# Shaping a Helical Minibinder Against a DUF2218 Protein

The target is a DUF2218 domain-containing protein from Actinomycetaceae, possibly represented here by a single domain.

Target sequence: MSEVMISVANVPTERARRYGHQLASHMGRKIDAQWDEDSARGMLIFTREGMPGGECAITCTDQHLRLELKTSPEAVEHLEFVVGIHLARFGYRDGLEVAWMRKNPIDGVETPGTTQGPLTAEDIERHRRSK

The site is largely helical. The target's F81, V82 and I85 form a hydrophobic patch, with E77 and H78 nearby and positive charge supplied by K30, R89 and R126. A 68-residue minibinder meets this surface with two helices.

Starting binder: PPPRTFQEQMDALFAKYRRRAAELRRQIGAGPSPELYRALYEAREEHKRLGMDLVQDWDDEDARRRRQ

The predicted pose of the binder on its target:
Amino acid sequence: MSEVMISVANVPTERARRYGHQLASHMGRKIDAQWDEDSARGMLIFTREGMPGGECAITCTDQHLRLELKTSPEAVEHLEFVVGIHLARFGYRDGLEVAWMRKNPIDGVETPGTTQGPLTAEDIERHRRSK
Amino acid sequence: PPPRTFQEQMDALFAKYRRRAAELRRQIGAGPSPELYRALYEAREEHKRLGMDLVQDWDDEDARRRRQ
Repeated sequence: MSEVMISVANVPTERARRYGHQLASHMGRKIDAQWDEDSARGMLIFTREGMPGGECAITCTDQHLRLELKTSPEAVEHLEFVVGIHLARFGYRDGLEVAWMRKNPIDGVETPGTTQGPLTAEDIERHRRSK
Repeated sequence: PPPRTFQEQMDALFAKYRRRAAELRRQIGAGPSPELYRALYEAREEHKRLGMDLVQDWDDEDARRRRQ
């Protein structure tokens, strides 16, 4: 019945634990989010009315922050953007680039997803004009 | 009139970009030119900017609700 699209981003960074915690904490103000500091793992669950549903697992290594998004094919572009742009904003000074790779679990076909970042200081300053 | 949800606003934004990009790619296929490639680049940058604005508005709306 329901179709699931999987999209993965492996974000190169030496600050994966910091950014993973920051992402989960920020998103937890709007959606259901969990973060376990001991294992450096998190989960975002998009349950808020007016948003597409889905979940995004956060895991960390010394060299990467891994995001694994599971959602419908209709929602994957939206949720990639939401998760990715927040992370790109948080890490603009580190030049974070969130590039997604989608996998259709039914036929195993992999396709490039969207990319967020790197953001420039000019991109960030444009948003600060809105008070 | 009831305001559109965040999902509806994002759907409309993505649909607008898909239509514009598809038209530009069709024109490029019929006759590439520097002006057409620049138009496609500009459409992508506008889409990025508007998407960032929508997400920021979504963040700001939620923060205001919690302060009330």

All structures and binding effects described here are computed predictions, with no measurement behind them. Each variant is built from, and compared with, the best design so far, called the template.

## Variant 1: R49Q and M52W

On binder helix 2, R49 lies against the target's like-charged R126, while M52 touches target I85, L119 and H127. Together, R49Q and M52W make the modelled interaction far weaker. No reliable pose emerges. Tryptophan may be too bulky here, although its effect cannot be separated from that of R49Q.

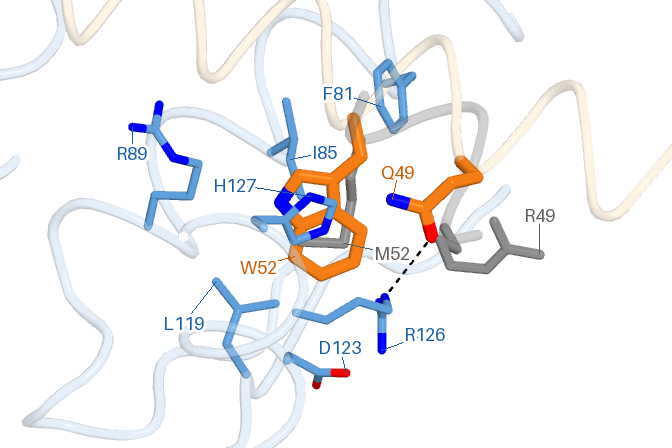
Binder mutations M52W and R49Q near target I85, L119, R126 and H127, with old side chains gray, new ones orange and target residues blue. The close-ups each come from a single predicted structure, whose polar contacts are dashed; the text follows the consensus of the predictions, so the two can differ.

## Variant 2: M52I and D53P

M52I alters the same contact with target I85, L119 and H127, and D53P replaces a neighbor that only grazes target H127. This variant is predicted to bind far worse, and its placement is uncertain. Proline lacks a backbone amide hydrogen and isoleucine branches close to the backbone, so either could disturb helix 2.

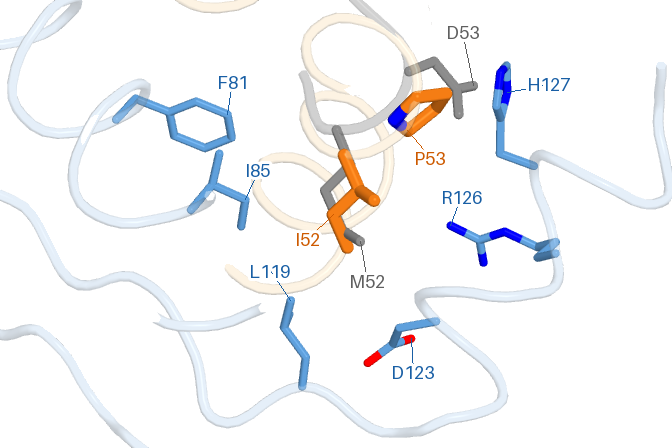
Binder mutations M52I and D53P near target I85, L119 and H127.

## Variant 3: D59L

Binder D59, on helix 2, hydrogen-bonds to target H26 and H86 and forms salt bridges with target K30 and R89. D59L is expected to hurt greatly. The model cannot position the variant with confidence, plausibly because leucine offers these polar partners neither charge nor side-chain hydrogen bonds.

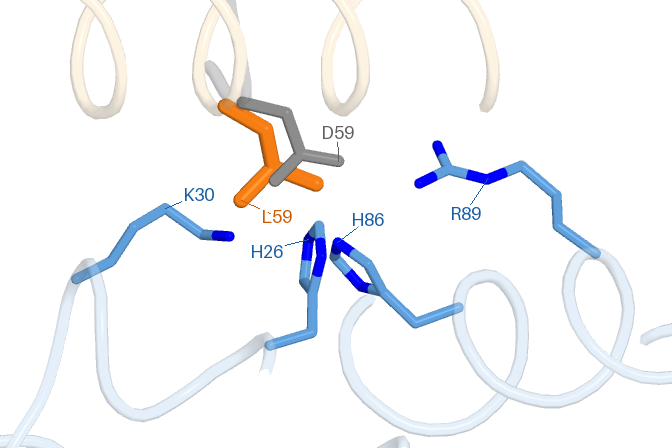
The D59L variant laid onto the template's pose, with target H26, K30, H86 and R89.

## Variant 4: D59E

D59E lengthens the acidic side chain facing the target's H26, K30, H86 and R89 by one methylene. The variant underperforms in silico and has no dependable pose. Because the charge is retained, the result suggests that the exact position of the carboxylate matters too.

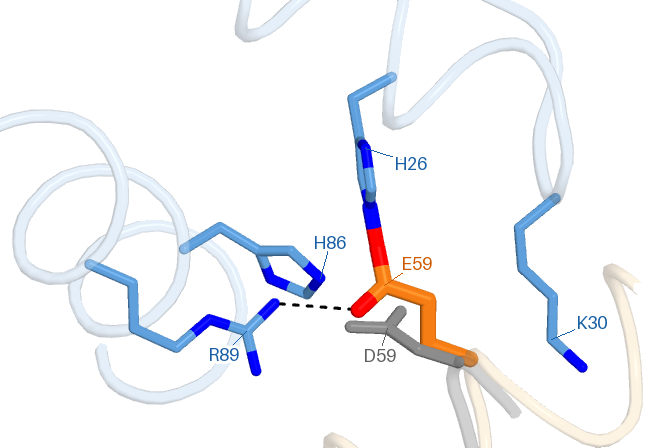
Binder mutation D59E among target H26, K30, H86 and R89.

## Variant 5: D59I

D59I puts a branched hydrocarbon where aspartate meets the same polar cluster. Weaker binding is predicted, again without a settled pose. Taken together, these substitutions suggest that the cluster prefers a side chain both short and acidic.

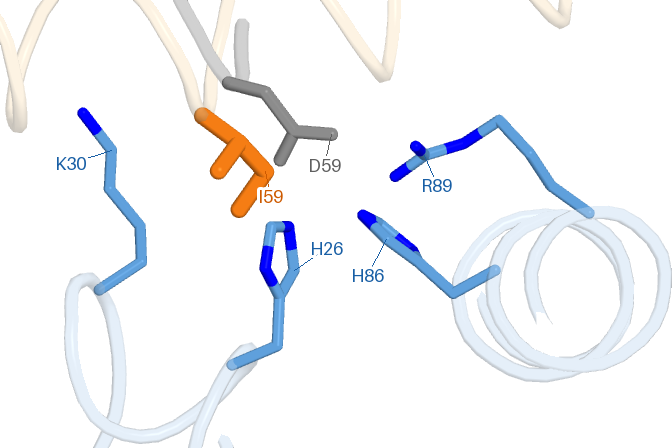
Binder mutation D59I facing target H26, K30, H86 and R89.

## Variant 6: Q56H and R65K

On helix 2, binder Q56 hydrogen-bonds to target R89 and rests against target H127, while binder R65 sits near the target's positive R48. With Q56H and R65K, the modelled interaction gets weaker, so the starting design remains the template. The new contacts are uncertain. Histidine may fail to reproduce glutamine's hydrogen bond, and lysine presumably preserves the repulsion.

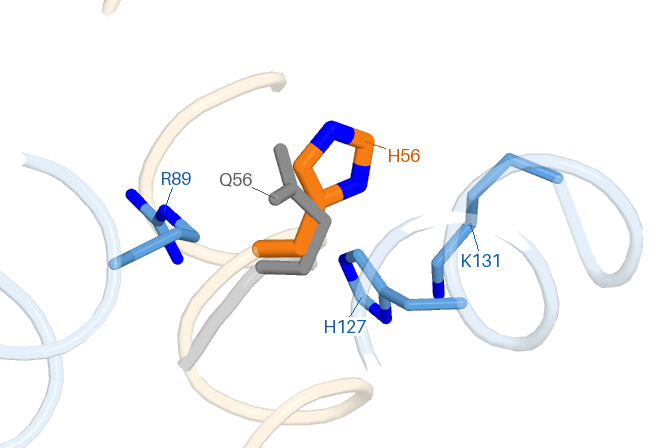
Binder mutation Q56H near target R89, H127 and K131.

## Variant 7: F14Y and R65Q

F14Y adds a hydroxyl to a helix 1 ring that touches target E77, H78 and F81. R65Q removes the binder's positive charge near target R48. The pair is predicted to bind better and becomes the template.

Y14 hydrogen-bonds to target E77 and keeps touching H78 but leaves F81, while binder Q65 has no lasting partner. The pose also shifts. Binder F6 trades target M51 for K30 and H86, and binder Q7 gains target I31 while losing M51 and a backbone hydrogen bond to G50. The new hydrogen bond, reduced repulsion and altered fit could all contribute.

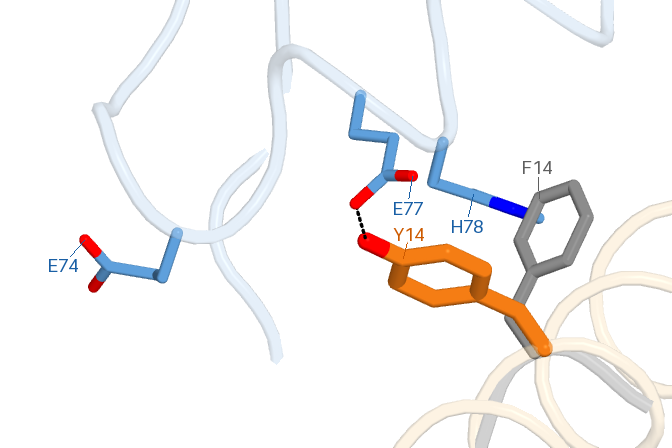
Binder mutation F14Y near target E74, E77 and H78, with the old binder laid onto the new pose.

## Variant 8: M52L

In the shifted template, binder M52 contacts target I85, R89, L119, D123 and I124. M52L makes the modelled interaction far stronger and is carried forward.

Leucine keeps these partners except I124, which binder Q56 now touches and engages through a hydrogen bond to the target backbone. Binder H47 gains target F81, although binder V55 loses target R89. Shorter and less flexible than methionine, leucine probably lets helix 2 settle more favorably, so the benefit may extend beyond the mutated residue.

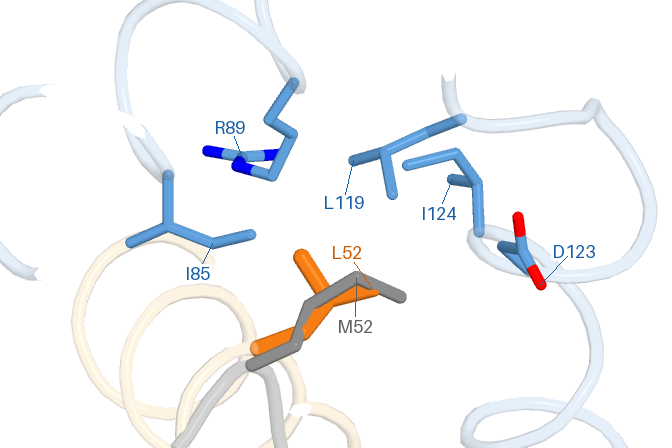
Binder mutation M52L among target I85, R89, L119, D123 and I124.

## Variant 9: L52M and Q56R

L52M restores methionine against target I85, R89, L119 and D123, while Q56R replaces the glutamine touching target R89 and bonded to the I124 backbone. The variant is predicted to bind far more weakly and cannot be placed reliably. The reversion undoes a favorable change, and arginine may add repulsion from target R89.

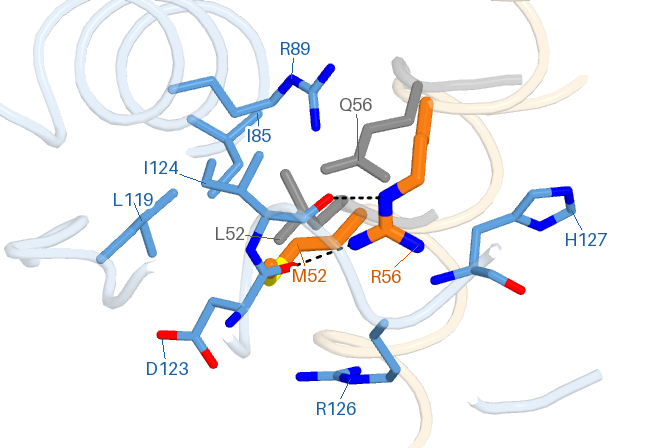
Binder mutations L52M and Q56R near target I85, R89, L119 and I124.

## Variant 10: Y14W

Y14W replaces the tyrosine that hydrogen-bonds to target E77 and lies against H78. Predicted binding is essentially unchanged, and the template keeps tyrosine. Tryptophan touches both target residues without the hydrogen bond, so either its larger ring compensates or that bond contributes little.

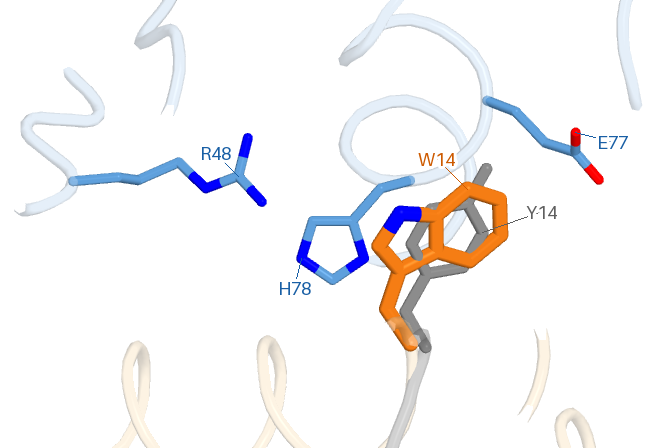
Binder mutation Y14W near target R48, E77 and H78.

## Variant 11: L52R

L52R introduces a charge where leucine meets target I85, R89, L119 and D123. It underperforms the template in silico. Arginine retains only I85 and L119, while binder H47 loses target F81, and binder R49 and D53 lose their hold on target R126. A long, charged side chain apparently suits this partly hydrophobic surface less well and unsettles its neighbors.

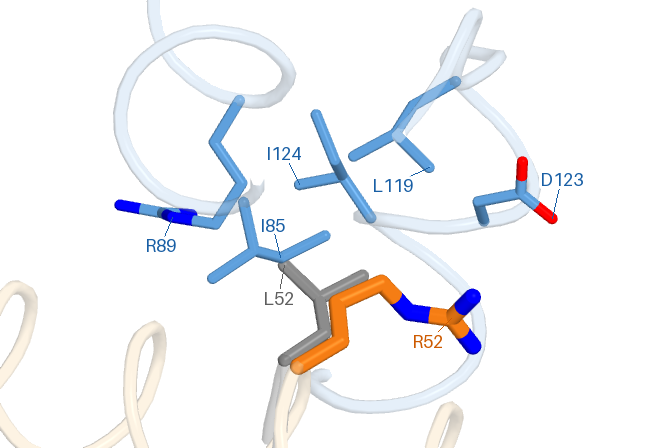
Binder mutation L52R among target I85, R89, L119 and D123.

## Variant 12: D11Y and E46R

Binder D11, on helix 1, forms a salt bridge with target R48 and a hydrogen bond to target H78. Binder E46, on helix 2, has no persistent target contact. With D11Y and E46R, the design is predicted to bind more tightly, and both mutations enter the template.

Y11 lies against target M51, P52 and H78. Binder M10 gains target V82, while binder D59 loses some packing against target R89. Broader aromatic contact plausibly outweighs the lost polar bonds. Binder R46 also lacks a steady partner, but an electrostatic or helix-stabilizing contribution cannot be excluded.

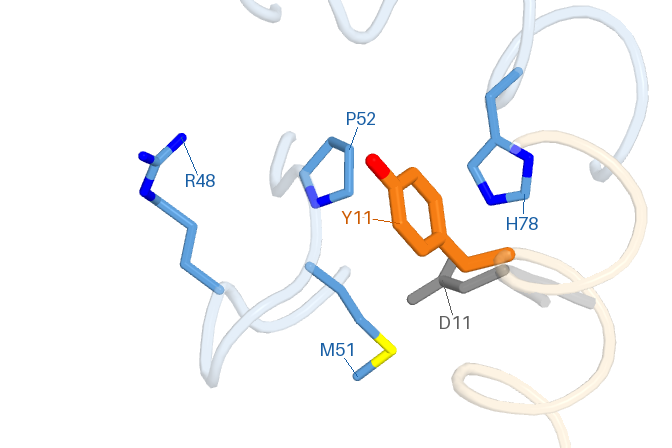
Binder mutation D11Y near target R48, M51, P52 and H78.

## Variant 13: F6S and Y14F

On helix 1, F6S removes the ring resting against target K30 and H86, and Y14F removes the hydroxyl bonded to target E77. The modelled interaction gets far weaker, with no well-defined pose. Since tryptophan at position 14 manages without that bond, losing F6 is the likelier cause, though this variant does not isolate it.

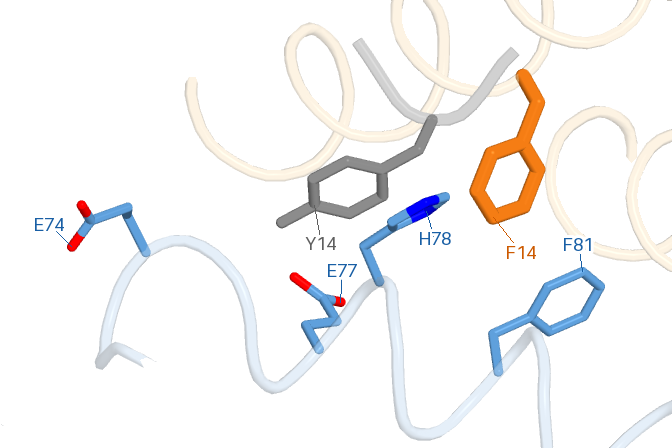
Binder mutation Y14F near target E77, H78 and F81, with the variant laid onto the template's pose.

## Variant 14: R49K and V55A

On helix 2, binder R49 leans against target R126, and binder V55 touches target H86 and R89 in the current template. R49K with V55A is expected to hurt severely. The binder adopts a different pose, in which K49 merely brushes target H127 and S130, and A55 meets target I85. Alanine may leave too little bulk to support the template's arrangement, but R49K could share responsibility.

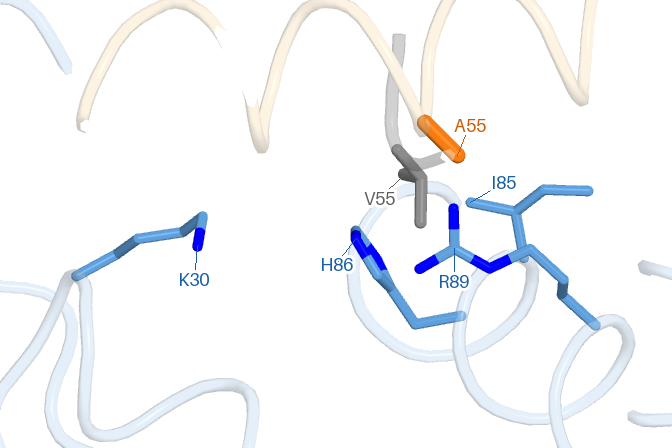
Binder mutation V55A near target K30, I85, H86 and R89.

## Variant 15: D53P

Binder D53 now forms a salt bridge with target R126 and touches target H127. D53P alone is predicted to bind far worse, and no trustworthy pose is found. Proline removes the charge and probably distorts helix 2 right beside binder L52.

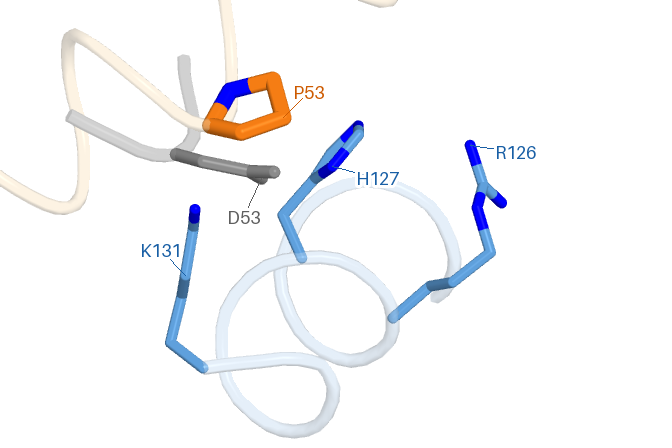
Binder mutation D53P near target R126, H127 and K131.

## Variant 16: F6A and G51I

F6A truncates the ring against target K30 and H86, while G51I enlarges a helix 2 residue that only skims target F81. The pair underperforms by a wide margin in silico, leaving the binding geometry unresolved. Lost aromatic contact, crowding by isoleucine, or both could explain the result.

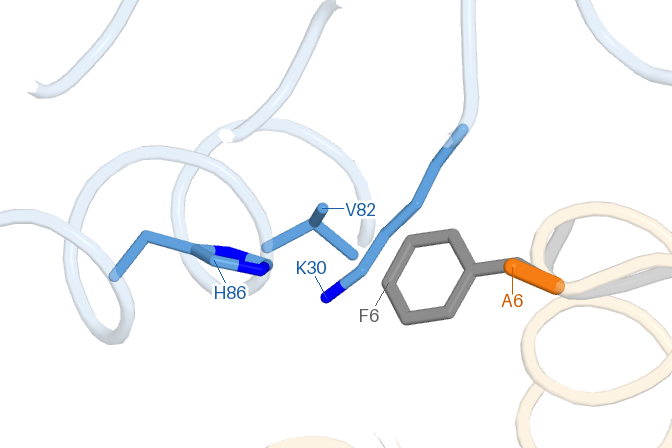
Binder mutation F6A near target K30, V82 and H86.

## The resulting design

Variant 12 is the best overall. It carries D11Y, F14Y, E46R, M52L and R65Q, has a confidently modelled interface, and is predicted to bind far better than the starting design.

Final binder: PPPRTFQEQMYALYAKYRRRAAELRRQIGAGPSPELYRALYEARERHKRLGLDLVQDWDDEDARQRRQ

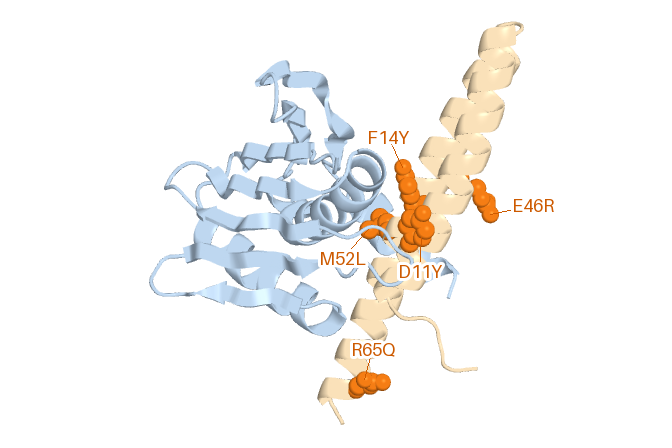
The final complex, with the target pale blue, the binder pale orange and side chains that differ from the start as orange spheres.

## What this target wants from a binder

On helix 1, the predictions favor aromatic side chains: F6 against target K30 and H86, Y11 against target M51, P52 and H78, and tyrosine or tryptophan at 14 beside target E77 and H78. The evidence for positions 6 and 11 comes only from paired mutations.

On helix 2, the clearest preferences are leucine at 52, against target I85 and L119, and aspartate at 59, paired with target K30 and R89. Between them, binder V55 supplies nonpolar contact and Q56 bonds to the target's I124 backbone. Binder aspartates 53, 57, 60 and 62 complement the target's positive R126, K131, R128 and R29.

The predictions argue against proline at 53, methionine or arginine at 52, and hydrophobic or longer acidic residues at 59. They also disfavor the tested pairs that shrink F6 or V55 or replace Q56.